Engineer: The target is a bacterial DNA-binding protein: MSKRSAALDTMPPSVLANLRALGEDLAIARKRRREPLRSWAQRIGVSEPTLIRMEKGDPSVSMGVYATALWMMGRAQVLAEIAAPEHDRGALEDAIRAAKSRSVRKRPPLYQLPSPTNGTSDVDT

The starting design is an antibody Fv: VH: QVQLVQSGAEVKKPGASVKVSCKAFGYTFTDYDIHWVRQAPGQGLEWVGWIHPFNGVTNYAQKFQGRVTMTRDTSISTAYMELSRLRSDDTAVYYCARDINAEGFFDIWGQGTMVTVSS VL: DIQMTQSPSSVSASVGDRVTIACRASESVYDDLNWYQQRPGKAPQLLIYAASKLQSGVPSRFSGSGSGTDFTLTINSLQPEDFATYYCQQSSETPYTFGGGTKLEIK

Predicted complex (target, then binder):
């Protein structure tokens, strides 16, 4: 086998294990439908060797190929939600905390509750 | 509402061709396969083939290979089935039907298009 | 090709009766067996998929059972609207094939 990218050579073992599990489940989905490799590969738009590699969880197979296979089984919508900010609770809580500390920079004119229309330019990623 | 609407009835002579259309409403046309199934008068159902509308890949029953062509126009959410070199035993109602997730069962059917082949 | 054999070809029954319709595949189709109802002059409508799963909107008096080669559609307590033709269909491999149909008629 020729050289692989540096990311492939340093991939964490747990990532490889999860890709393997995903590939196995994609194979089960095809086999449950009794679709031959040739037919299923044609639907996805890949070669049979590429399909075989994906079903083994090969990390060199593009994300687009995995996404298309998930689409074939009606699961592509999950990709749009996997990394949604509401699923990243730690980053959201840190952003909320940072926004609260910045909102006290101005002298309060009177005792008042925070306004939702206050256009303070407190920025934090 | 989700529905498939087909073109009107056709009368053809033997040896001619017919092209039946199937327009999808209420869902993303390119997400799901379209199958064609026919029914001769007083008879059962016969699967003709499918088209995957996103990339146009097709699969035809061997009986129709060489005489059937399935196409689509994604800009108007419409699938087509063309049957050539018509014979009298091609007289049937032709249905389009939606298959979700490549499962092979048909949850939404068009109303059918009667094709009559007579001399 | 997988042949699907339905029996009986017709059934005469009364409102309220329980009816069973059999479908046999020439080789195992696993649970890839689907049932459709067709009223005269209308397109077929899906009733049951994956041998036993009820399609949304189909009354619970319809049920499916079986696996492998032998399958049954059961209609409990027939209603006037149930008098139609019923088809089984295998989706295990192409060409997808249908049974010959069972016409359910009012007695």
């Amino acid at each position: 086998m020729s050289k692989r990218s540096a990311a492939l050579d340093t991939m964490p073992p747990s990532v490889l294990a999860n890709l393997r599990a995903l590939g196995e489940d994609l194979a089960i989905a095809r086999k449950r439908r009794r679709e031959p490799l040739r037919s299923w590969a044609q639907r996805i738009g890949v070669s049979e060797p590429t399909l075989i590699r994906m079903e083994k969880g090969d990390p060199s197979v593009s994300m687009g190929v995995y996404a298309t296979a998930l689409w074939m089984m009606g699961r592509a919508q999950v990709l749009a939600e996997i990394a949604a900010p509401e699923h990243d609770r730690g980053a959201l809580e840190d952003a909320i905390r940072a926004a609260k500390s910045r909102s006290v920079r101005k002298r309060p004119p009177l005792y008042q509750l925070p306004s939702p229309t206050n256009g303070t330019s407190d920025v934090d990623t | 509402q989700v529905q498939l609407v087909q073109s009107g009835a056709e009368v053809k002579k033997p040896g001619a061709s017919v092209k039946v259309s199937c327009k999808a409403f209420g869902y993303t046309f390119t997400d799901y396969d379209i199958h064609w199934v026919r029914q001769a008068p007083g008879q059962g159902l016969e699967w003709v083939g499918w088209i995957h509308p996103f990339n146009g890949v097709t699969n035809y029953a061997q009986k129709f290979q060489g005489r059937v062509t399935m196409t689509r126009d994604t800009s108007i959410s419409t699938a087509y089935m063309e049957l050539s070199r018509l014979r009298s035993d091609d007289t049937a109602v032709y249905y389009c039907a939606r298959d979700i997730n490549a499962e092979g069962f048909f949850d939404i059917w068009g109303q059918g298009t009667m094709v009559t082949v007579s001399s | 090709d997988i042949q699907m054999t339905q029996s009986p070809s017709s059934v005469s029954a009364s409102v309220g009766d329980r009816v069973t319709i059999a479908c046999r595949a020439s080789e195992s189709v696993y649970d890839d067996l689907n049932w459709y109802q067709q009223r005269p002059g209308k397109a077929p409508q899906l009733l049951i998929y994956a041998a036993s799963k009820l399609q949304s909107g189909v009354p619970s008096r319809f049920s499916g059972s079986g696996s492998g080669t032998d399958f049954t559609l059961t209609i409990n307590s027939l209603q006037p609207e149930d008098f139609a033709t019923y088809y089984c269909q295998q989706s295990s491999e192409t060409p997808y094939t249908f049974g010959g149909g069972t016409k359910l008629e009012i007695k």

How does it sit?

Analyst: Every structure and outcome here is a computed prediction, with nothing measured experimentally. Numbering runs sequentially along each chain, not by an antibody scheme.

The heavy chain dominates. Its CDR-H1 and CDR-H2 loops gather around target Arg43 and Trp71, while CDR-H3 reaches target Arg32, Arg33, Trp40, Met73 and Gly74. Light Tyr30 rests against target Arg34.

Engineer: What does heavy G104H do?

Analyst: Heavy Gly104, in CDR-H3, has no consistent contact with the target. The edit is expected to enhance affinity greatly, and this mutant becomes the incumbent. The pose shifts, and the histidine lies against target Glu35 and hydrogen-bonds to it, probably giving that carboxylate a partner glycine cannot supply.

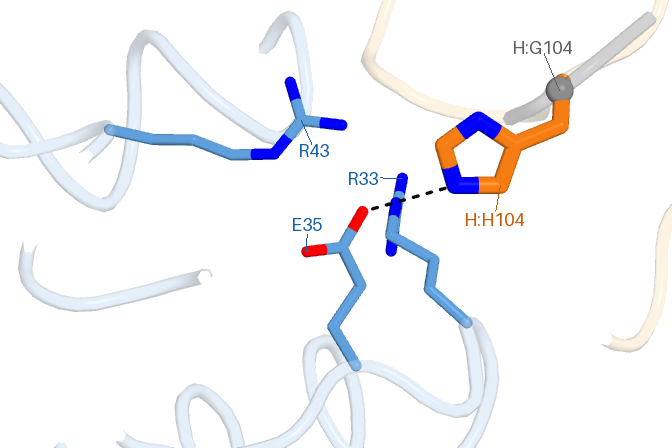
Heavy G104H, with the old residue gray, the new one orange, and target Arg33, Glu35 and Arg43 blue. These views use one predicted model apiece and draw its polar contacts as dashes; the text goes by what most predictions agree on, which may be fewer bonds.

Engineer: And heavy D31V/H52M?

Analyst: Heavy Asp31 hydrogen-bonds to target Trp71. Heavy His52 bonds to the backbone of target Arg43 and touches Arg43, Trp71 and Met72. Predicted affinity is essentially unchanged, so the incumbent stays. In a shifted pose, valine only grazes Trp71, methionine keeps histidine's neighbors without the hydrogen bond, and heavy Asn55 loses its bond to target Gln42's backbone. Nonpolar packing may offset the lost bonds.

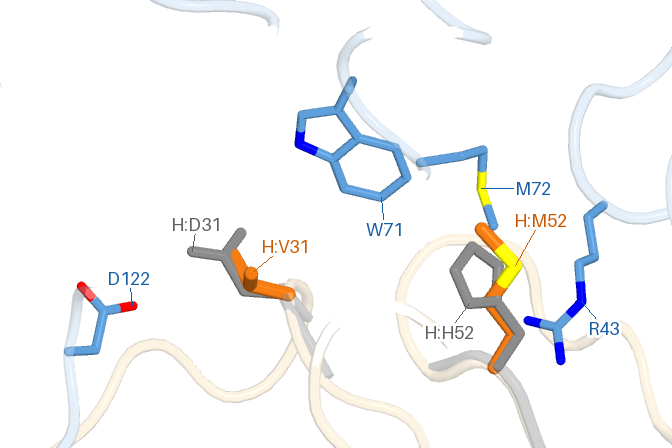
Heavy D31V/H52M near target Arg43, Trp71 and Met72, with the old binder overlaid on the new pose.

Engineer: What about heavy E103A with light S92M?

Analyst: Heavy Glu103 forms salt bridges with target Arg32 and Arg33, and light Ser92 brushes target Arg33 and Arg34. The pair is a large predicted loss. No reliable pose emerges. Alanine may be too short to engage the arginines, but the methionine could also be responsible.

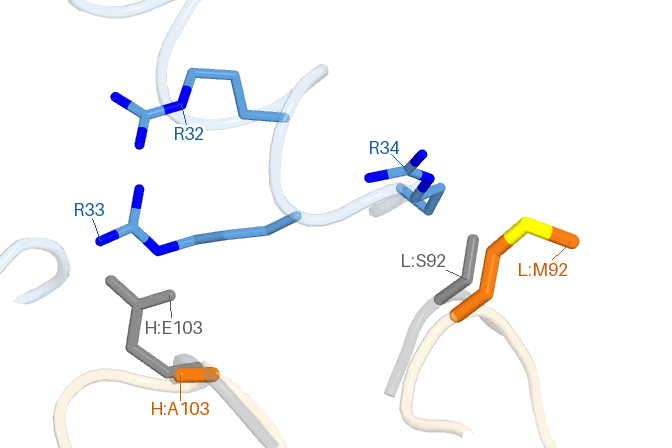
Heavy E103A and light S92M with target Arg32, Arg33 and Arg34.

Engineer: How does heavy H104I fare?

Analyst: Heavy His104 touches and hydrogen-bonds to target Glu35. The calculation strongly disfavors replacing it with isoleucine, and leaves the placement uncertain. That side chain cannot donate a hydrogen bond, which suggests that histidine offers polarity as well as bulk.

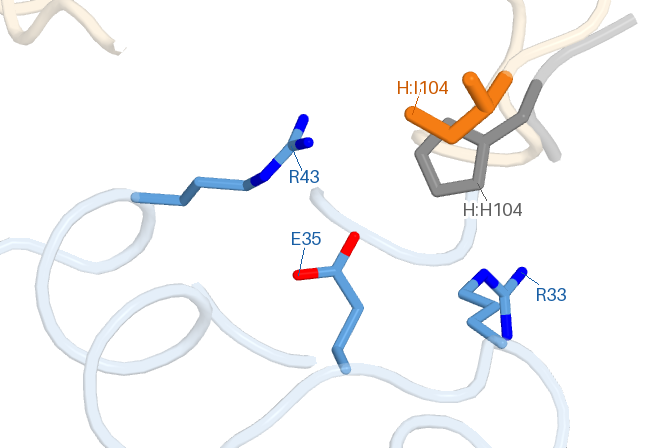
Heavy H104I with target Arg33, Glu35 and Arg43.

Engineer: And heavy A102S/E103G?

Analyst: Heavy Ala102 sits against target Trp40, while heavy Glu103 pairs with target Arg32 and Arg33. This mutant is expected to reduce affinity sharply. Its contacts cannot be read with confidence. Serine may suit the aromatic neighbor poorly, and glycine removes a side chain and may loosen the loop, but their effects cannot be separated.

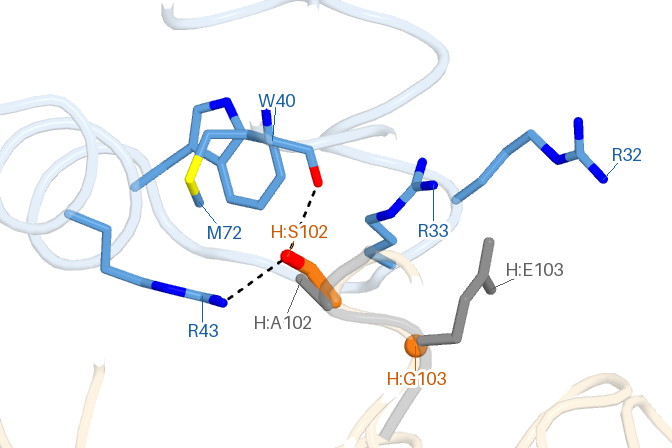
Heavy A102S/E103G with target Arg32, Arg33 and Trp40.

Engineer: What happens with heavy E103W and light V29I?

Analyst: Heavy Glu103 has those same salt bridges, and light Val29 makes no lasting target contact. The result is a predicted gain, and both edits enter the incumbent. The pose adjusts, with tryptophan lying against target Arg32 and Arg33 and light Ile29 still off the interface. A broad aromatic ring can favor arginine through cation–π interactions, which plausibly replace the salt bridges, though an indirect contribution from the light edit remains possible.

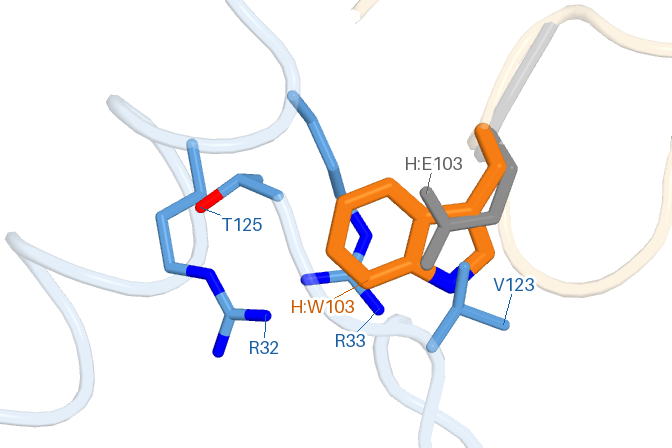
Heavy E103W near target Arg32 and Arg33, with the old binder overlaid on the new pose.

Engineer: What of heavy V57L/I100H?

Analyst: Heavy Val57 touches target Gln42, while heavy Ile100 has no stable target partner. Together the edits are expected to hurt badly. Without a dependable pose, the contacts offer no explanation, and neither edit can be singled out.

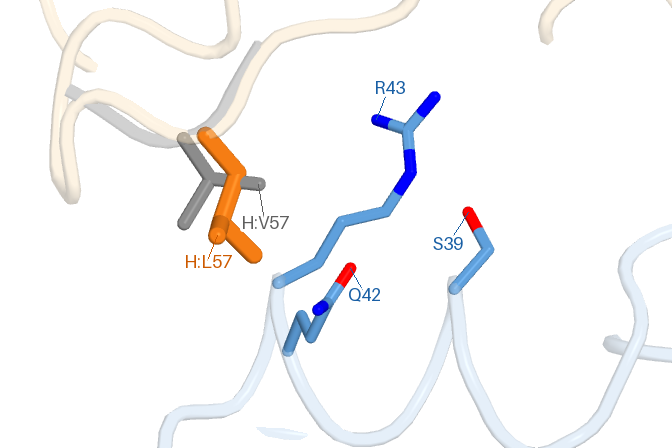
Heavy V57L near target Ser39, Gln42 and Arg43, with the mutant overlaid on the earlier design's pose.

Engineer: And heavy D33N/W103Y?

Analyst: Heavy Asp33 forms a salt bridge with target Arg43, and heavy Trp103 leans on target Arg32 and Arg33. The predicted loss is large, and the binding arrangement is unresolved. Asparagine removes the charge facing Arg43 and tyrosine offers a smaller ring, so either could contribute.

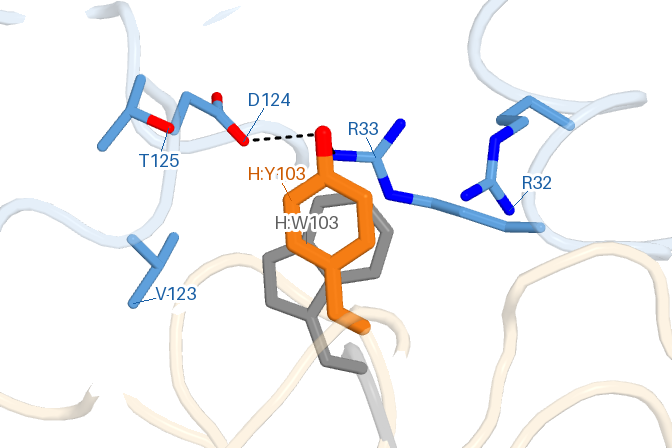
Heavy W103Y with target Arg32 and Arg33.

Engineer: How about heavy N101W/W103E?

Analyst: Heavy Asn101 touches target Met73 and hydrogen-bonds through its own backbone to target Arg33. Heavy Trp103 covers target Arg32 and Arg33. This mutant is disfavored by the calculation. In the altered pose, heavy Trp101 keeps the backbone bond and contacts target Met73 and Gly74, while glutamate restores the salt bridges. Those may be worth less than the aromatic packing, or the bulk at 101 may carry a cost.

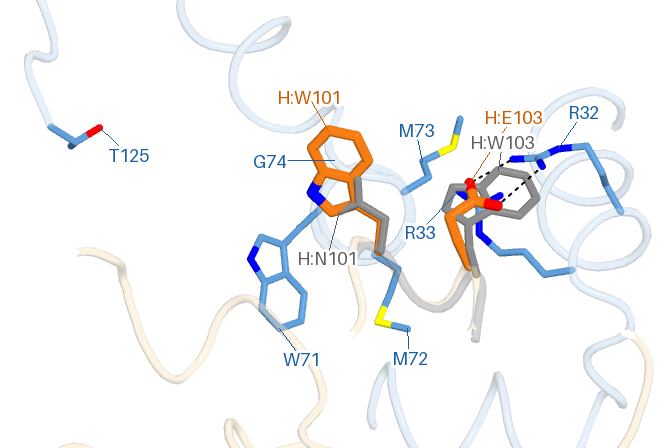
Heavy N101W/W103E with target Arg32, Arg33, Met73 and Gly74.

Engineer: What does heavy D31W/W103L do?

Analyst: Heavy Asp31 hydrogen-bonds to target Trp71, and heavy Trp103 spans target Arg32 and Arg33. The edits are expected to reduce affinity greatly. The pose moves: heavy Trp31 meets Trp71 without the hydrogen bond, and leucine reaches only Arg33. Heavy His104 gains packing against target Glu35, apparently too little to compensate.

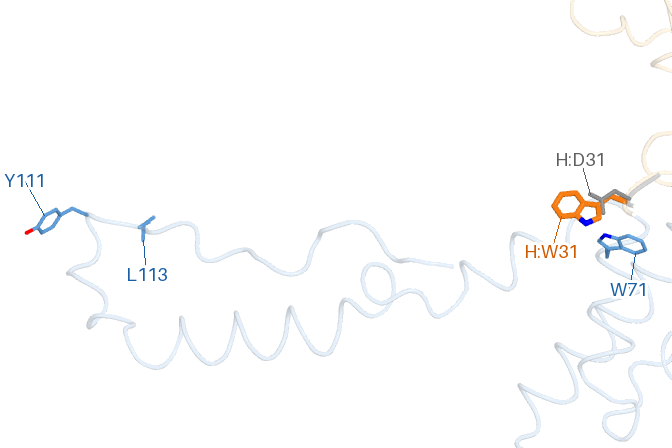
Heavy D31W with target Trp71, Tyr111 and Leu113.

Engineer: And light S92G alone?

Analyst: Light Ser92, in CDR-L3, just skims target Arg34. The edit is expected to hurt. The pose shifts, yet glycine skims the same residue, so the contacts do not explain the result. Added loop flexibility is one possibility.

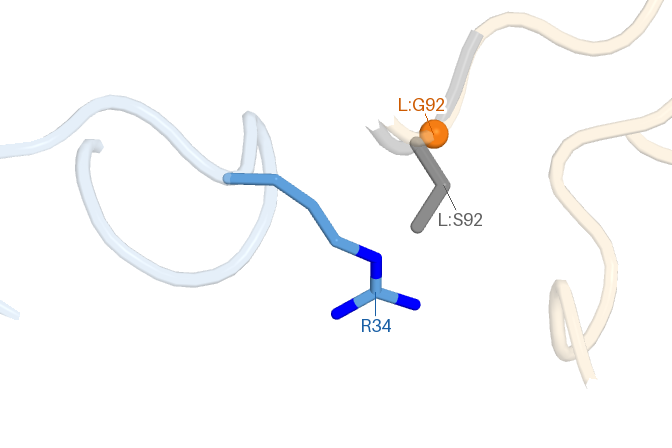
Light S92G with target Arg34.

Engineer: What about heavy Y32F/A102I?

Analyst: Heavy Tyr32 has no persistent target contact, and heavy Ala102 touches target Trp40. The calculation favors this mutant, making it the incumbent. With a shift in pose, isoleucine nestles among target Glu35, Trp40, Arg43 and Met72, while heavy His52 lets go of Met72. Heavy Phe32 remains off the interface. Fuller packing at 102 is the likely reason, although neither edit appears alone.

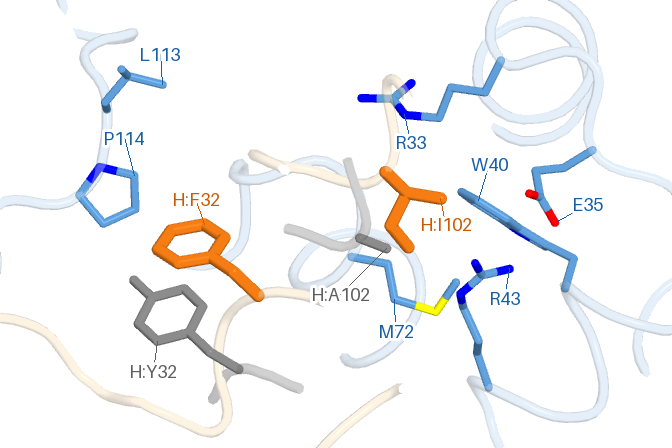
Heavy Y32F/A102I with target Glu35, Trp40, Arg43 and Met72.

Engineer: How does heavy G26W/I102W fare?

Analyst: Heavy Gly26 has no regular target partner, and heavy Ile102 occupies the niche just described. A large predicted loss follows. Heavy Trp26 finds no steady contact, while heavy Trp102 meets target Trp40, Arg43, Trp71 and Met72 but not Glu35. As the pose changes, heavy Asp31 settles against target Trp71 and light Asp32 against target Arg34, but heavy Asn101 leaves target Met73. Tryptophan may be too big for the niche, or replacing the glycine may strain the backbone.

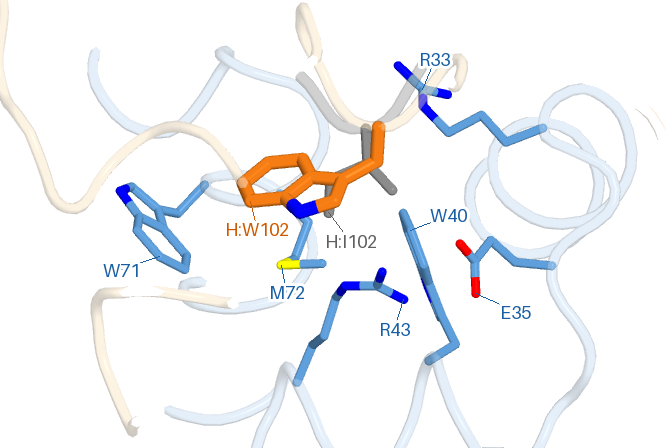
Heavy I102W with target Glu35, Trp40, Arg43, Trp71 and Met72.

Engineer: And heavy W103Q?

Analyst: Heavy Trp103 lies against target Arg32 and Arg33. Glutamine there is expected to reduce affinity. It holds no consistent target contact, and since this edit comes alone, it supports the inference that the ring's packing matters.

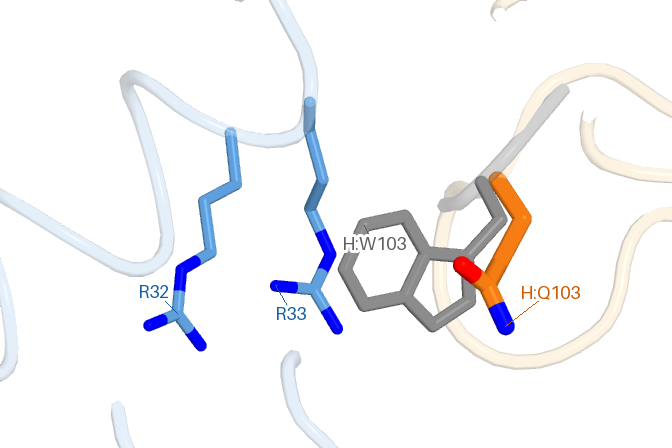
Heavy W103Q with target Arg32 and Arg33.

Engineer: Which design comes out best overall?

Analyst: The incumbent with heavy Y32F/A102I/E103W/G104H and light V29I, a large predicted gain over the start, with a confidently modelled interface. Its sequence is: VH: QVQLVQSGAEVKKPGASVKVSCKAFGYTFTDFDIHWVRQAPGQGLEWVGWIHPFNGVTNYAQKFQGRVTMTRDTSISTAYMELSRLRSDDTAVYYCARDINIWHFFDIWGQGTMVTVSS VL: DIQMTQSPSSVSASVGDRVTIACRASESIYDDLNWYQQRPGKAPQLLIYAASKLQSGVPSRFSGSGSGTDFTLTINSLQPEDFATYYCQQSSETPYTFGGGTKLEIK

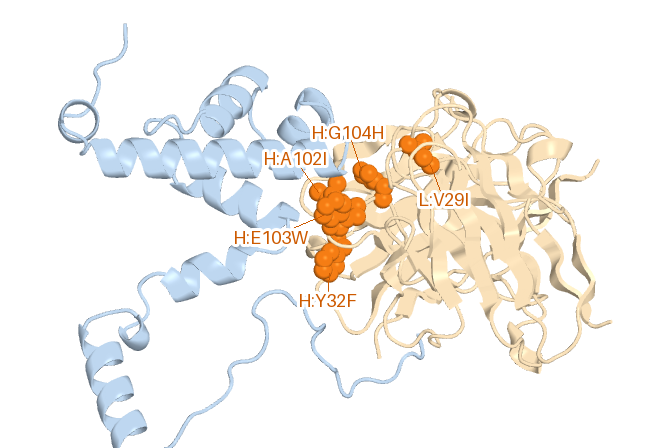
The whole final complex, with the target pale blue, the binder pale orange, and side chains that differ from the start as orange spheres.

Engineer: So what does this target want from a binder?

Analyst: In CDR-H3, the predictions favor a hydrogen-bonding histidine at heavy 104 for target Glu35, a broad aromatic at heavy 103 for target Arg32 and Arg33, and a medium-sized nonpolar residue at heavy 102 beside target Trp40 and Met72. Single edits support the first two, while the third rests on paired edits.

The favored design also has salt bridges from heavy Asp33 to target Arg43 and from light Asp32 to target Arg34. Heavy Asp31, His52 and Phe54 surround target Trp71, and heavy Asn101 meets target Arg33 and Met73.

The predictions argue against isoleucine at heavy 104, glutamine at heavy 103 and glycine at light 92. Less certainly, because the edits come in pairs, they discourage tiny residues at heavy 103, serine or tryptophan at heavy 102, and removing the charge at heavy 33.